# Problems in Nanobody Design Against a Putative DUF2513 Protein

The target is a putative DUF2513 protein from Rhodobacterales, and the sequence shown may be one domain of it.

Target sequence: MAEMAMWGIDMRRDDELIRKYMFEMEDAPEWVVWFMPDEGDEEGEAKYYHLRLLADEGFLQETGPNGCNFRITNAGHDFIGMMRDEGLWKQMKIRASTVVPRYGLRLLFEVGNAIVRNRLAELGVPLD

Starting nanobody, the first current lead: EVQLVESGGGLVQAGGSLRLSCVASGIIIRLNIMAWYRQPPGNERDWVATIVGRYTYYADSVKGRFTVSRDNAKNTLYLQMNSLEPEDTATYYCWDDKHQIWGQGTLVTVSS

Predicted structure:
């Protein structure tokens, strides 16, 4: 069985693929989606890589005796809500990269939370 | 008028501790993304630490030694620096990401 690195693929996190795959997860008819790429399927390998990164941060939960079963968590649904707002999504990426040079998914989500909380505070919504 | 004012810098022996303060005026920082940067002599400004909500993030070089925190009642951001090393010598700057402003900086010198 070939490992990702042994397949000659230079796998890196891509925020737009994160967004794409989370939308695909939300749009799927199943609550739990099984996914394992076929050997040599570069797009599928990239998808699996990103699903695992999302699971590492708790936006998906990977289950099953051999893994590969994914469901969206509550935090994942919140993240998707931010991603569907194009203006917010763009701001999240810009602000995250400014305040942590090599930001991860958790920071990206927390920056989104900060922007939303600031917008609510400007409208007079209590946030304590 | 909007500004950030850092204080608490000074000369300290290696292994010592300092706490830097960044007092905000004209703005409320409670909900803002805030960060500390430092500029070593003759070098570029480097990222040190960021606070977003209850989460904190640190550069590898300071992780475990520095702690960023915020006191909302005093509208103040802090950087607690422990186990200081000569390589920590720099001017330290506070950053408010919402308003895109820097403080004036406070110099920290760590002697061997």
């Amino acid at each position: 069985m070939a490992e990702m690195a042994m397949w000659g693929i230079d796998m890196r996190r891509d925020d737009e693929l994160i967004r794409k795959y989370m939308f695909e997860m939300e749009d799927a008819p199943e609550w739990v989606v099984w996914f394992m790429p076929d050997e040599g399927d570069e797009e599928g390998e990239a998808k699996y890589y990103h699903l695992r990164l999302l699971a590492d941060e708790g936006f998906l939960q990977e289950t099953g005796p051999n893994g590969c079963n994914f469901r969206i968590t509550n935090a994942g649904h919140d993240f998707i809500g931010m991603m569907r707002d194009e203006g917010l999504w763009k701001q999240m990426k810009i602000r995250a990269s400014t305040v942590v040079p090599r930001y991860g998914l958790r920071l990206l989500f927390e920056v989104g939370n900060a922007i939303v909380r600031n917008r609510l505070a400007e409208l007079g919504v209590p946030l304590d | 008028e909007v500004q950030l004012v850092e204080s608490g810098g000074g000369l300290v022996q290696a292994g010592g501790s300092l706490r830097l303060s960044c007092v905000a005026s004209g703005i409320i920082i409670r909900l803002n993304i805030m960060a500390w940067y430092r500029q070593p002599p003759g070098n570029e400004r480097d990222w040190v630490a960021t606070i977003v909500g209850r989460y904190t993030y640190y550069a590898d070089s300071v992780k475990g030694r520095f702690t960023v925190s915020r006191d909302n009642a005093k509208n103040t951001l802090y950087l607690q620096m422990n186990s200081l090393e000569p390589e920590d010598t720099a001017t330290y700057y506070c950053w408010d990401d919402k308003h895109q402003i820097w403080g004036q900086g406070t110099l920290v010198t760590v002697s061997s």

All structures and outcomes here are computed, not measured, so whether any of these designs really binds is unknown.

## CDR1 position 31 and nearby loop positions

**Problem 1.** Binder residue 31 sits in CDR1. What does L31→Y do, trading an aliphatic side chain for an aromatic one with a hydroxyl?

**Solution.** Predicted affinity is about the same, so the starting design remains the current lead. L31 packs against target R117 and makes a backbone hydrogen bond to target N118. Y31 keeps R117, adds target L127 and hydrogen-bonds to target D128, while binder R30 gains a salt bridge with D128. The N118 bond is gone, and this loss may offset the gains.

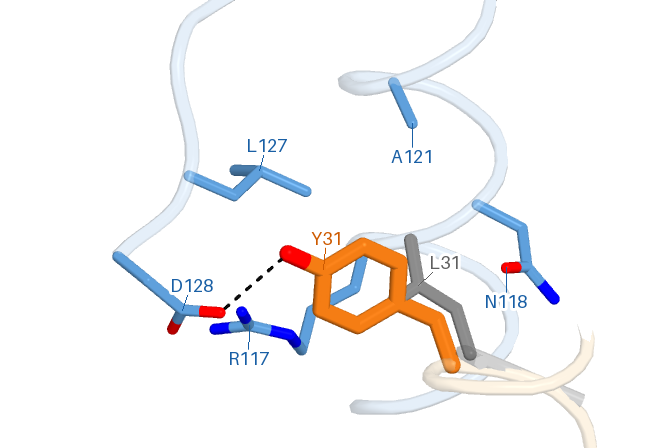
Close-up of L31→Y, with the old side chain in gray, the new one in orange and target residues including R117, L127 and D128 in blue. Here and below, any dashes link polar atoms that lie close in one sampled model; the discussion ignores those that don't recur across predictions.

**Problem 2.** Three substitutions come together: L31→I and N32→L in CDR1, and Y55→L in CDR2. How does this more aliphatic variant fare?

**Solution.** It underperforms the current lead in silico by a wide margin and is dropped. In the lead, L31 holds R117 and N118, N32 only grazes N118, and Y55 packs against target R106 and E110. The variant's placement on the target is not predicted reliably, so its contacts cannot explain the drop, nor can any one substitution be blamed.

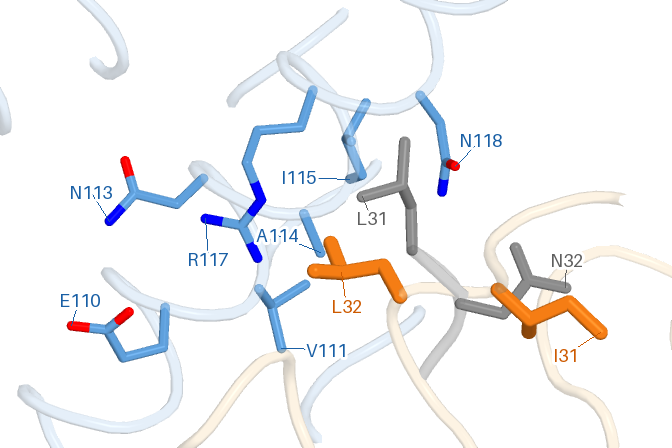
Close-up of L31→I and N32→L laid onto the earlier design's pose, near target R117 and N118.

**Problem 3.** Now L31→Q in CDR1 is paired with V52→K in CDR2, so two nonpolar side chains become polar or charged. Help or harm?

**Solution.** The pair is expected to hurt badly, and the lead stays. V52 packs against target E110, where a lysine's positive charge might look welcome. Yet no trustworthy pose emerges, so whether K52 ever meets E110 is unknown. The two effects cannot be separated.

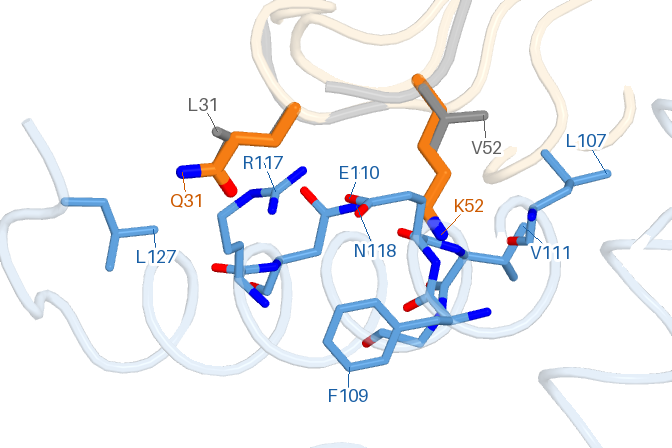
Close-up of V52→K and L31→Q laid onto the earlier design's pose, near target E110, R117 and N118.

**Problem 4.** This variant joins L31→F in CDR1 to G53→N in CDR2, adding an aromatic ring and a polar side chain. What is the result?

**Solution.** Predicted affinity is higher, and this variant becomes the current lead. F31 keeps the backbone bond to N118 and packs against R117, A121 and L127 of the target, where L31 reached only R117. G53 makes only a slight contact with R117; N53 hydrogen-bonds to both the side chain and backbone of target E110. The larger nonpolar ring and the new polar contacts plausibly both contribute, but their shares are unknown.

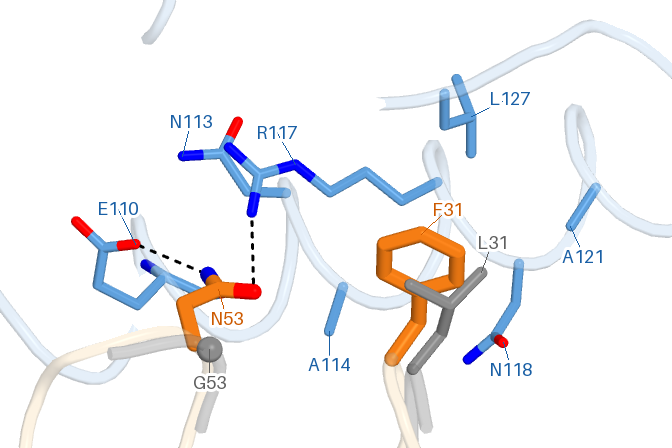
Close-up of L31→F and G53→N, with target E110, R117, A121 and L127 among the residues drawn.

## CDR2 and CDR3 positions, with a return to CDR1

**Problem 5.** Position 57 lies in CDR2. What follows from Y57→E alone, which replaces a large aromatic with a smaller acid?

**Solution.** The variant outperforms the lead in silico and replaces it. Y57 packs against target V100 and L107 and hydrogen-bonds to the backbone of L107. E57 keeps only V100, though binder Y55 now packs against L107. On contacts alone this looks like a loss, so they do not explain the gain.

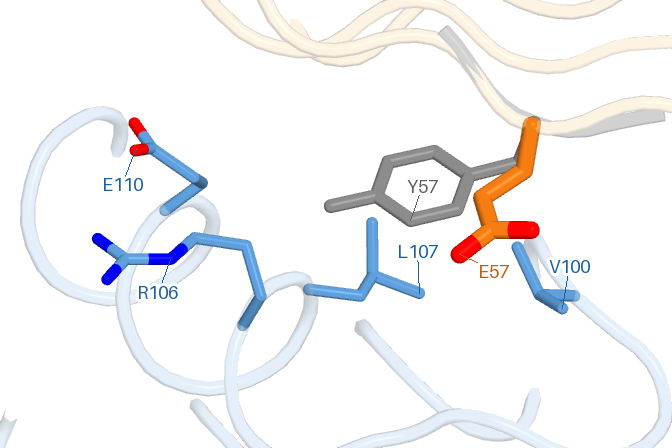
Close-up of Y57→E, with target V100, R106, L107 and E110.

**Problem 6.** Consider T50→S in CDR2, a small trim that keeps the hydroxyl, together with D97→H in CDR3, which removes an acid. Is the pair tolerated?

**Solution.** No: predicted affinity is far lower, and the lead is unchanged. T50 packs against target V99 and V100 and hydrogen-bonds to the backbone of V99. D97 packs against target R95 and V99 and forms a salt bridge with R95. Losing that acid opposite an arginine may matter, but the variant has no dependable pose, and the substitutions were not tested apart.

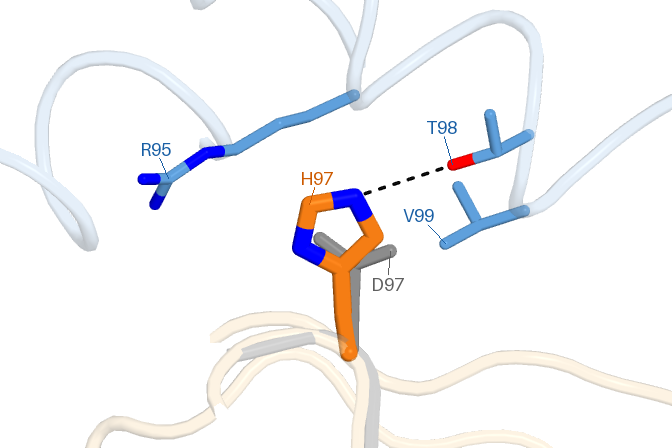
Close-up of D97→H, with target R95, T98 and V99.

**Problem 7.** F31→Y in CDR1 adds a hydroxyl to the ring, while D97→W in CDR3 swaps an acid for a bulky aromatic. What happens?

**Solution.** This combination is expected to hurt severely, so it is not carried forward. The lead's F31 contacts R117, N118, A121 and L127, and its D97 pairs with R95. The model gives no reliable placement for either new side chain. Loss of the negative charge facing R95 is a plausible factor, not a demonstrated one.

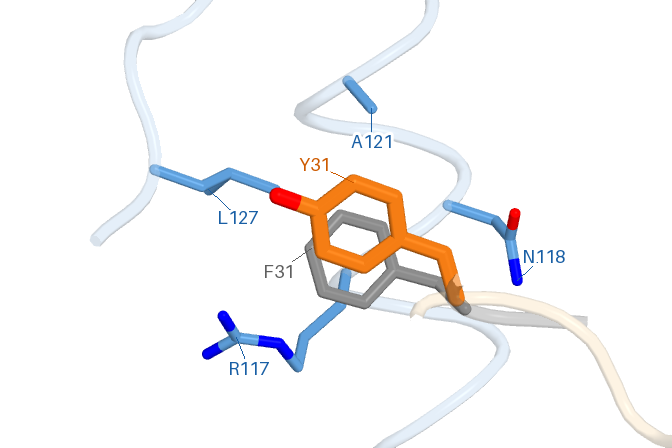
Close-up of F31→Y, with target R117, N118, A121 and L127.

**Problem 8.** Y55→L in CDR2 is tried alone. Does position 55 need an aromatic ring?

**Solution.** Apparently not, since predicted affinity barely moves; the lead is kept. Y55 packs against target R106, L107 and E110, and L55 packs against the same three. A sizeable nonpolar side chain seems to be enough here.

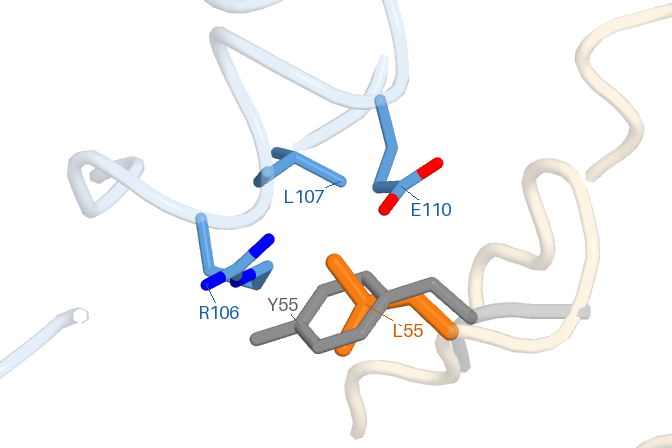
Close-up of Y55→L, with target R106, L107 and E110.

**Problem 9.** Three substitutions arrive at once: R30→Y and F31→V in CDR1, and D97→N in CDR3. Two charges disappear and a ring shrinks. What is the outcome?

**Solution.** Predicted affinity falls sharply, leaving the lead in place. R30 loses its salt bridge with target D128, and Y30 only skims R117 and L127. V31 keeps the backbone bond to N118 but packs against L127 alone. N97 still packs against R95 and V99 and hydrogen-bonds to target T98, but has no salt bridge. Binder W95 gains packing on V99. The loss of two opposite-charge pairs probably contributes, though no single substitution can be singled out.

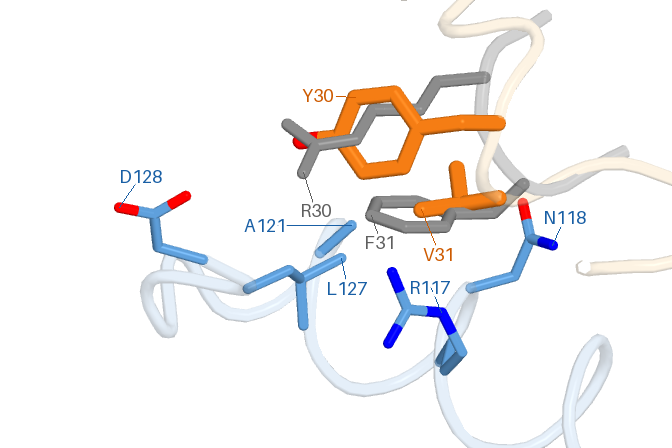
Close-up of F31→V and R30→Y, with target R117, N118, L127 and D128 among the residues drawn.

**Problem 10.** In CDR2, N53→R replaces a neutral polar side chain with a long, positively charged one. Is that a good trade?

**Solution.** The variant is far weaker by prediction, and N53 stays in the lead. N53's hydrogen bonds to the side chain and backbone of E110 give way to a salt bridge with E110 and packing on target N113. However, R53 also lies close to target R117, and repulsion between like charges may outweigh the new attraction.

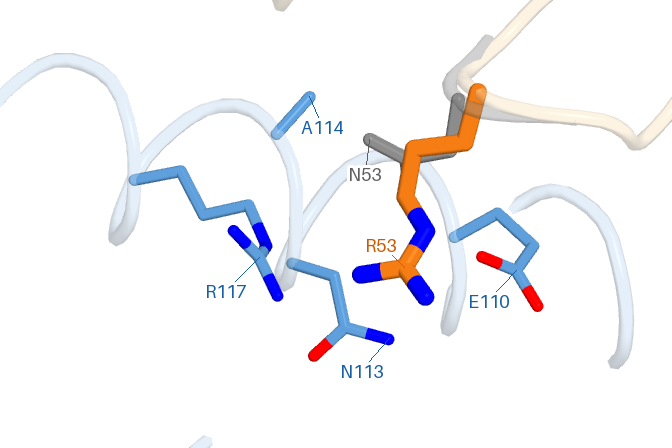
Close-up of N53→R, with target E110, N113, A114 and R117.

**Problem 11.** D97→L in CDR3 is tested by itself, replacing an acid with a nonpolar side chain. What does the change cost or gain?

**Solution.** It costs: predicted affinity is lower, and the lead holds. L97 still packs against R95 and V99, but D97's salt bridge with R95 is gone. Elsewhere in the binder, Y37 loses its hydrogen bond to the backbone of T98 and K98 its packing on N118, while I33 gains A114. With the packing retained, the missing charge pair is the likeliest reason.

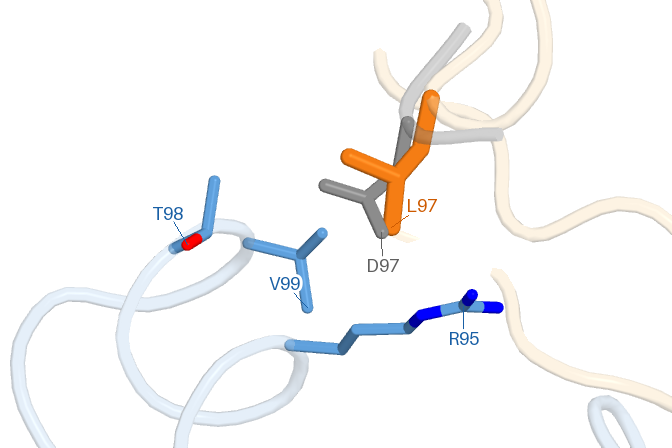
Close-up of D97→L, with target R95, T98 and V99.

**Problem 12.** The next variant combines F31→Y and N32→H in CDR1 with K98→D in CDR3, which reverses a charge. How does it compare?

**Solution.** It outperforms the lead in silico and takes its place. Y31 packs against R117, N118, A121 and L127, though F31's backbone bond to N118 is no longer seen. H32 has only a marginal contact with N118, to which N32 hydrogen-bonds. K98 gives up its N118 contacts and its salt bridge with target E122; D98 instead forms one with R95, which I33 now also touches. A second acid near R95 may help, but the three substitutions share the credit.

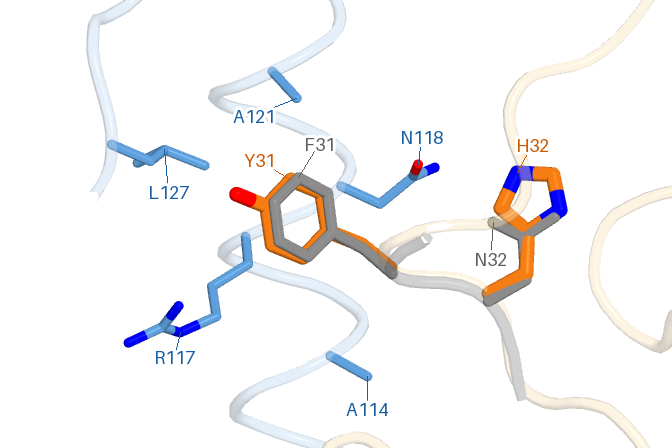
Close-up of F31→Y and N32→H, with target R117, N118, A121 and L127 among the residues drawn.

## Between CDR1 position 28 and CDR3 position 98

**Problem 13.** I28→D in CDR1 introduces a charge, and R54→N in CDR2 removes one. Does the pair shift the prediction?

**Solution.** Hardly at all, and the lead is unchanged. Neither original side chain has a lasting contact with the target, and neither replacement finds one, which fits the flat result.

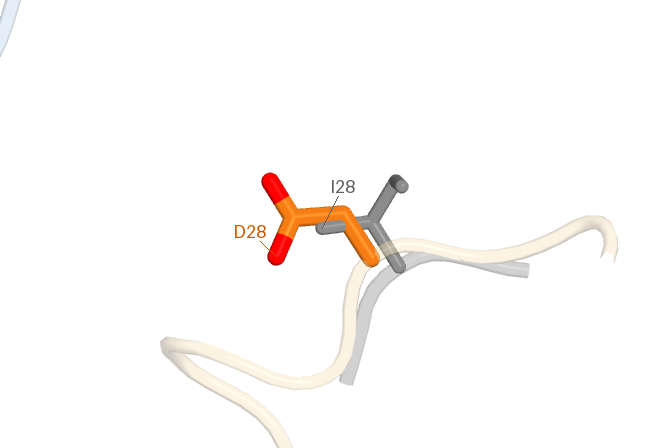
Close-up of I28→D, with no target residue close enough to be drawn.

**Problem 14.** E57→L in CDR2 swaps an acid for a nonpolar side chain, while D98→E in CDR3 merely lengthens one. Which way does the prediction go?

**Solution.** Down: predicted affinity is lower, and the variant is set aside. L57 packs against V100 and L107, one residue more than E57 reaches. E98 keeps D98's salt bridge with R95 and adds a hydrogen bond to N118, but comes near the like-charged E122. That repulsion may contribute, yet the loss cannot be assigned to either substitution.

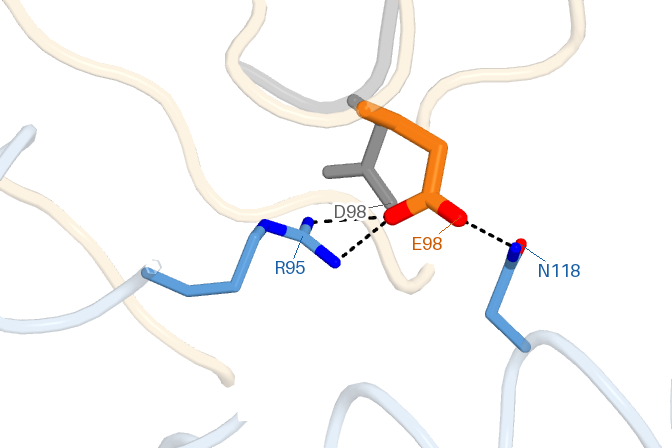
Close-up of D98→E, with target R95 and N118.

**Problem 15.** I28→D in CDR1 returns, now with T56→I in CDR2. What does this pair do?

**Solution.** Predicted affinity is again about level, so the lead stands. Positions 28 and 56 have no persistent target contact before or after, consistent with their small influence.

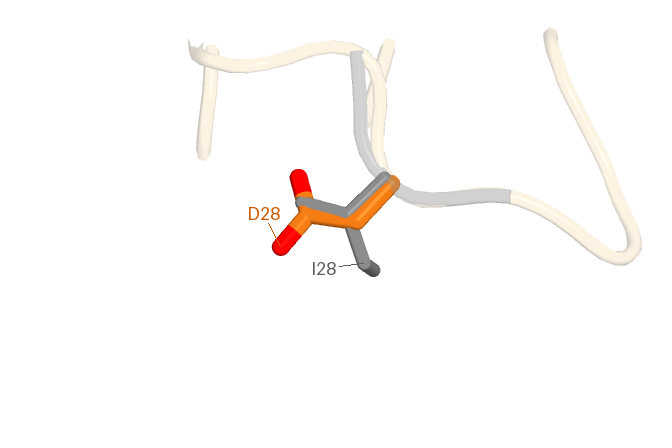
Close-up of I28→D, with no target residue close enough to be drawn.

**Problem 16.** I33→M in CDR1 is combined with Y55→Q and E57→A in CDR2. Can the interface absorb all three?

**Solution.** The prediction says no, by a large margin, and the lead is retained. I33 packs against R95, V99 and target V111; Y55 covers R106, L107 and E110; E57 touches V100. The variant's pose is too uncertain to show which contacts survive, so the cause stays open.

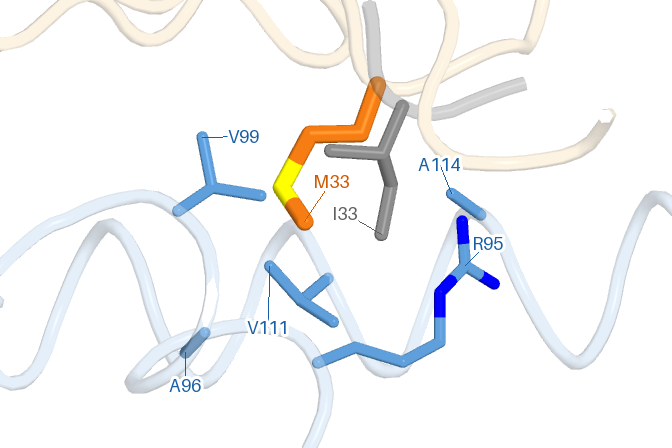
Close-up of I33→M, with target R95, V99, V111 and A114 among the residues drawn.

## The final design

The best design overall is the variant from Problem 12. It carries L31→Y, N32→H, G53→N, Y57→E and K98→D relative to the start, and its predicted affinity is far higher.

Final nanobody: EVQLVESGGGLVQAGGSLRLSCVASGIIIRYHIMAWYRQPPGNERDWVATIVNRYTEYADSVKGRFTVSRDNAKNTLYLQMNSLEPEDTATYYCWDDDHQIWGQGTLVTVSS

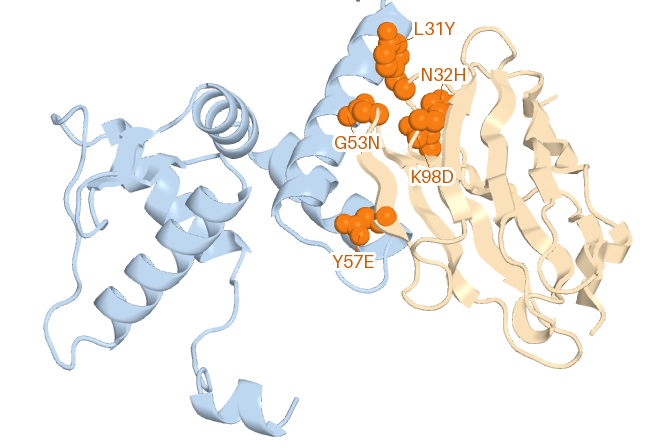
The whole final complex, with the target in pale blue, the binder in pale orange and the side chains that differ from the start as orange spheres.

## What this target wants from a binder

The predictions favor an acid at binder position 97, facing target R95. Replacing D97 with leucine alone hurts, and the variants with histidine, tryptophan or asparagine there also fail, though alongside other substitutions. An aspartate at 98 can pair with R95 too, but its benefit was never isolated.

At position 31, an aromatic side chain suits the patch formed by R117, A121 and L127. The support is indirect: phenylalanine and tyrosine appear in improved combinations, while tyrosine alone on the starting design changes little. At 53, asparagine bonded to E110 is favored over arginine, which sits too near R117.

Position 55 accepts tyrosine or leucine against R106, L107 and E110. At 57, glutamate beats tyrosine for reasons the contacts do not reveal. I33, T50 and V52 line the V99, V100 and E110 region. Keeping them is the cautious choice, since their replacements were tried only in failing combinations. Positions 28, 54 and 56 appear to matter little.

Above all, the predictions advise against removing the negative charge opposite R95 or placing a positive one beside R117.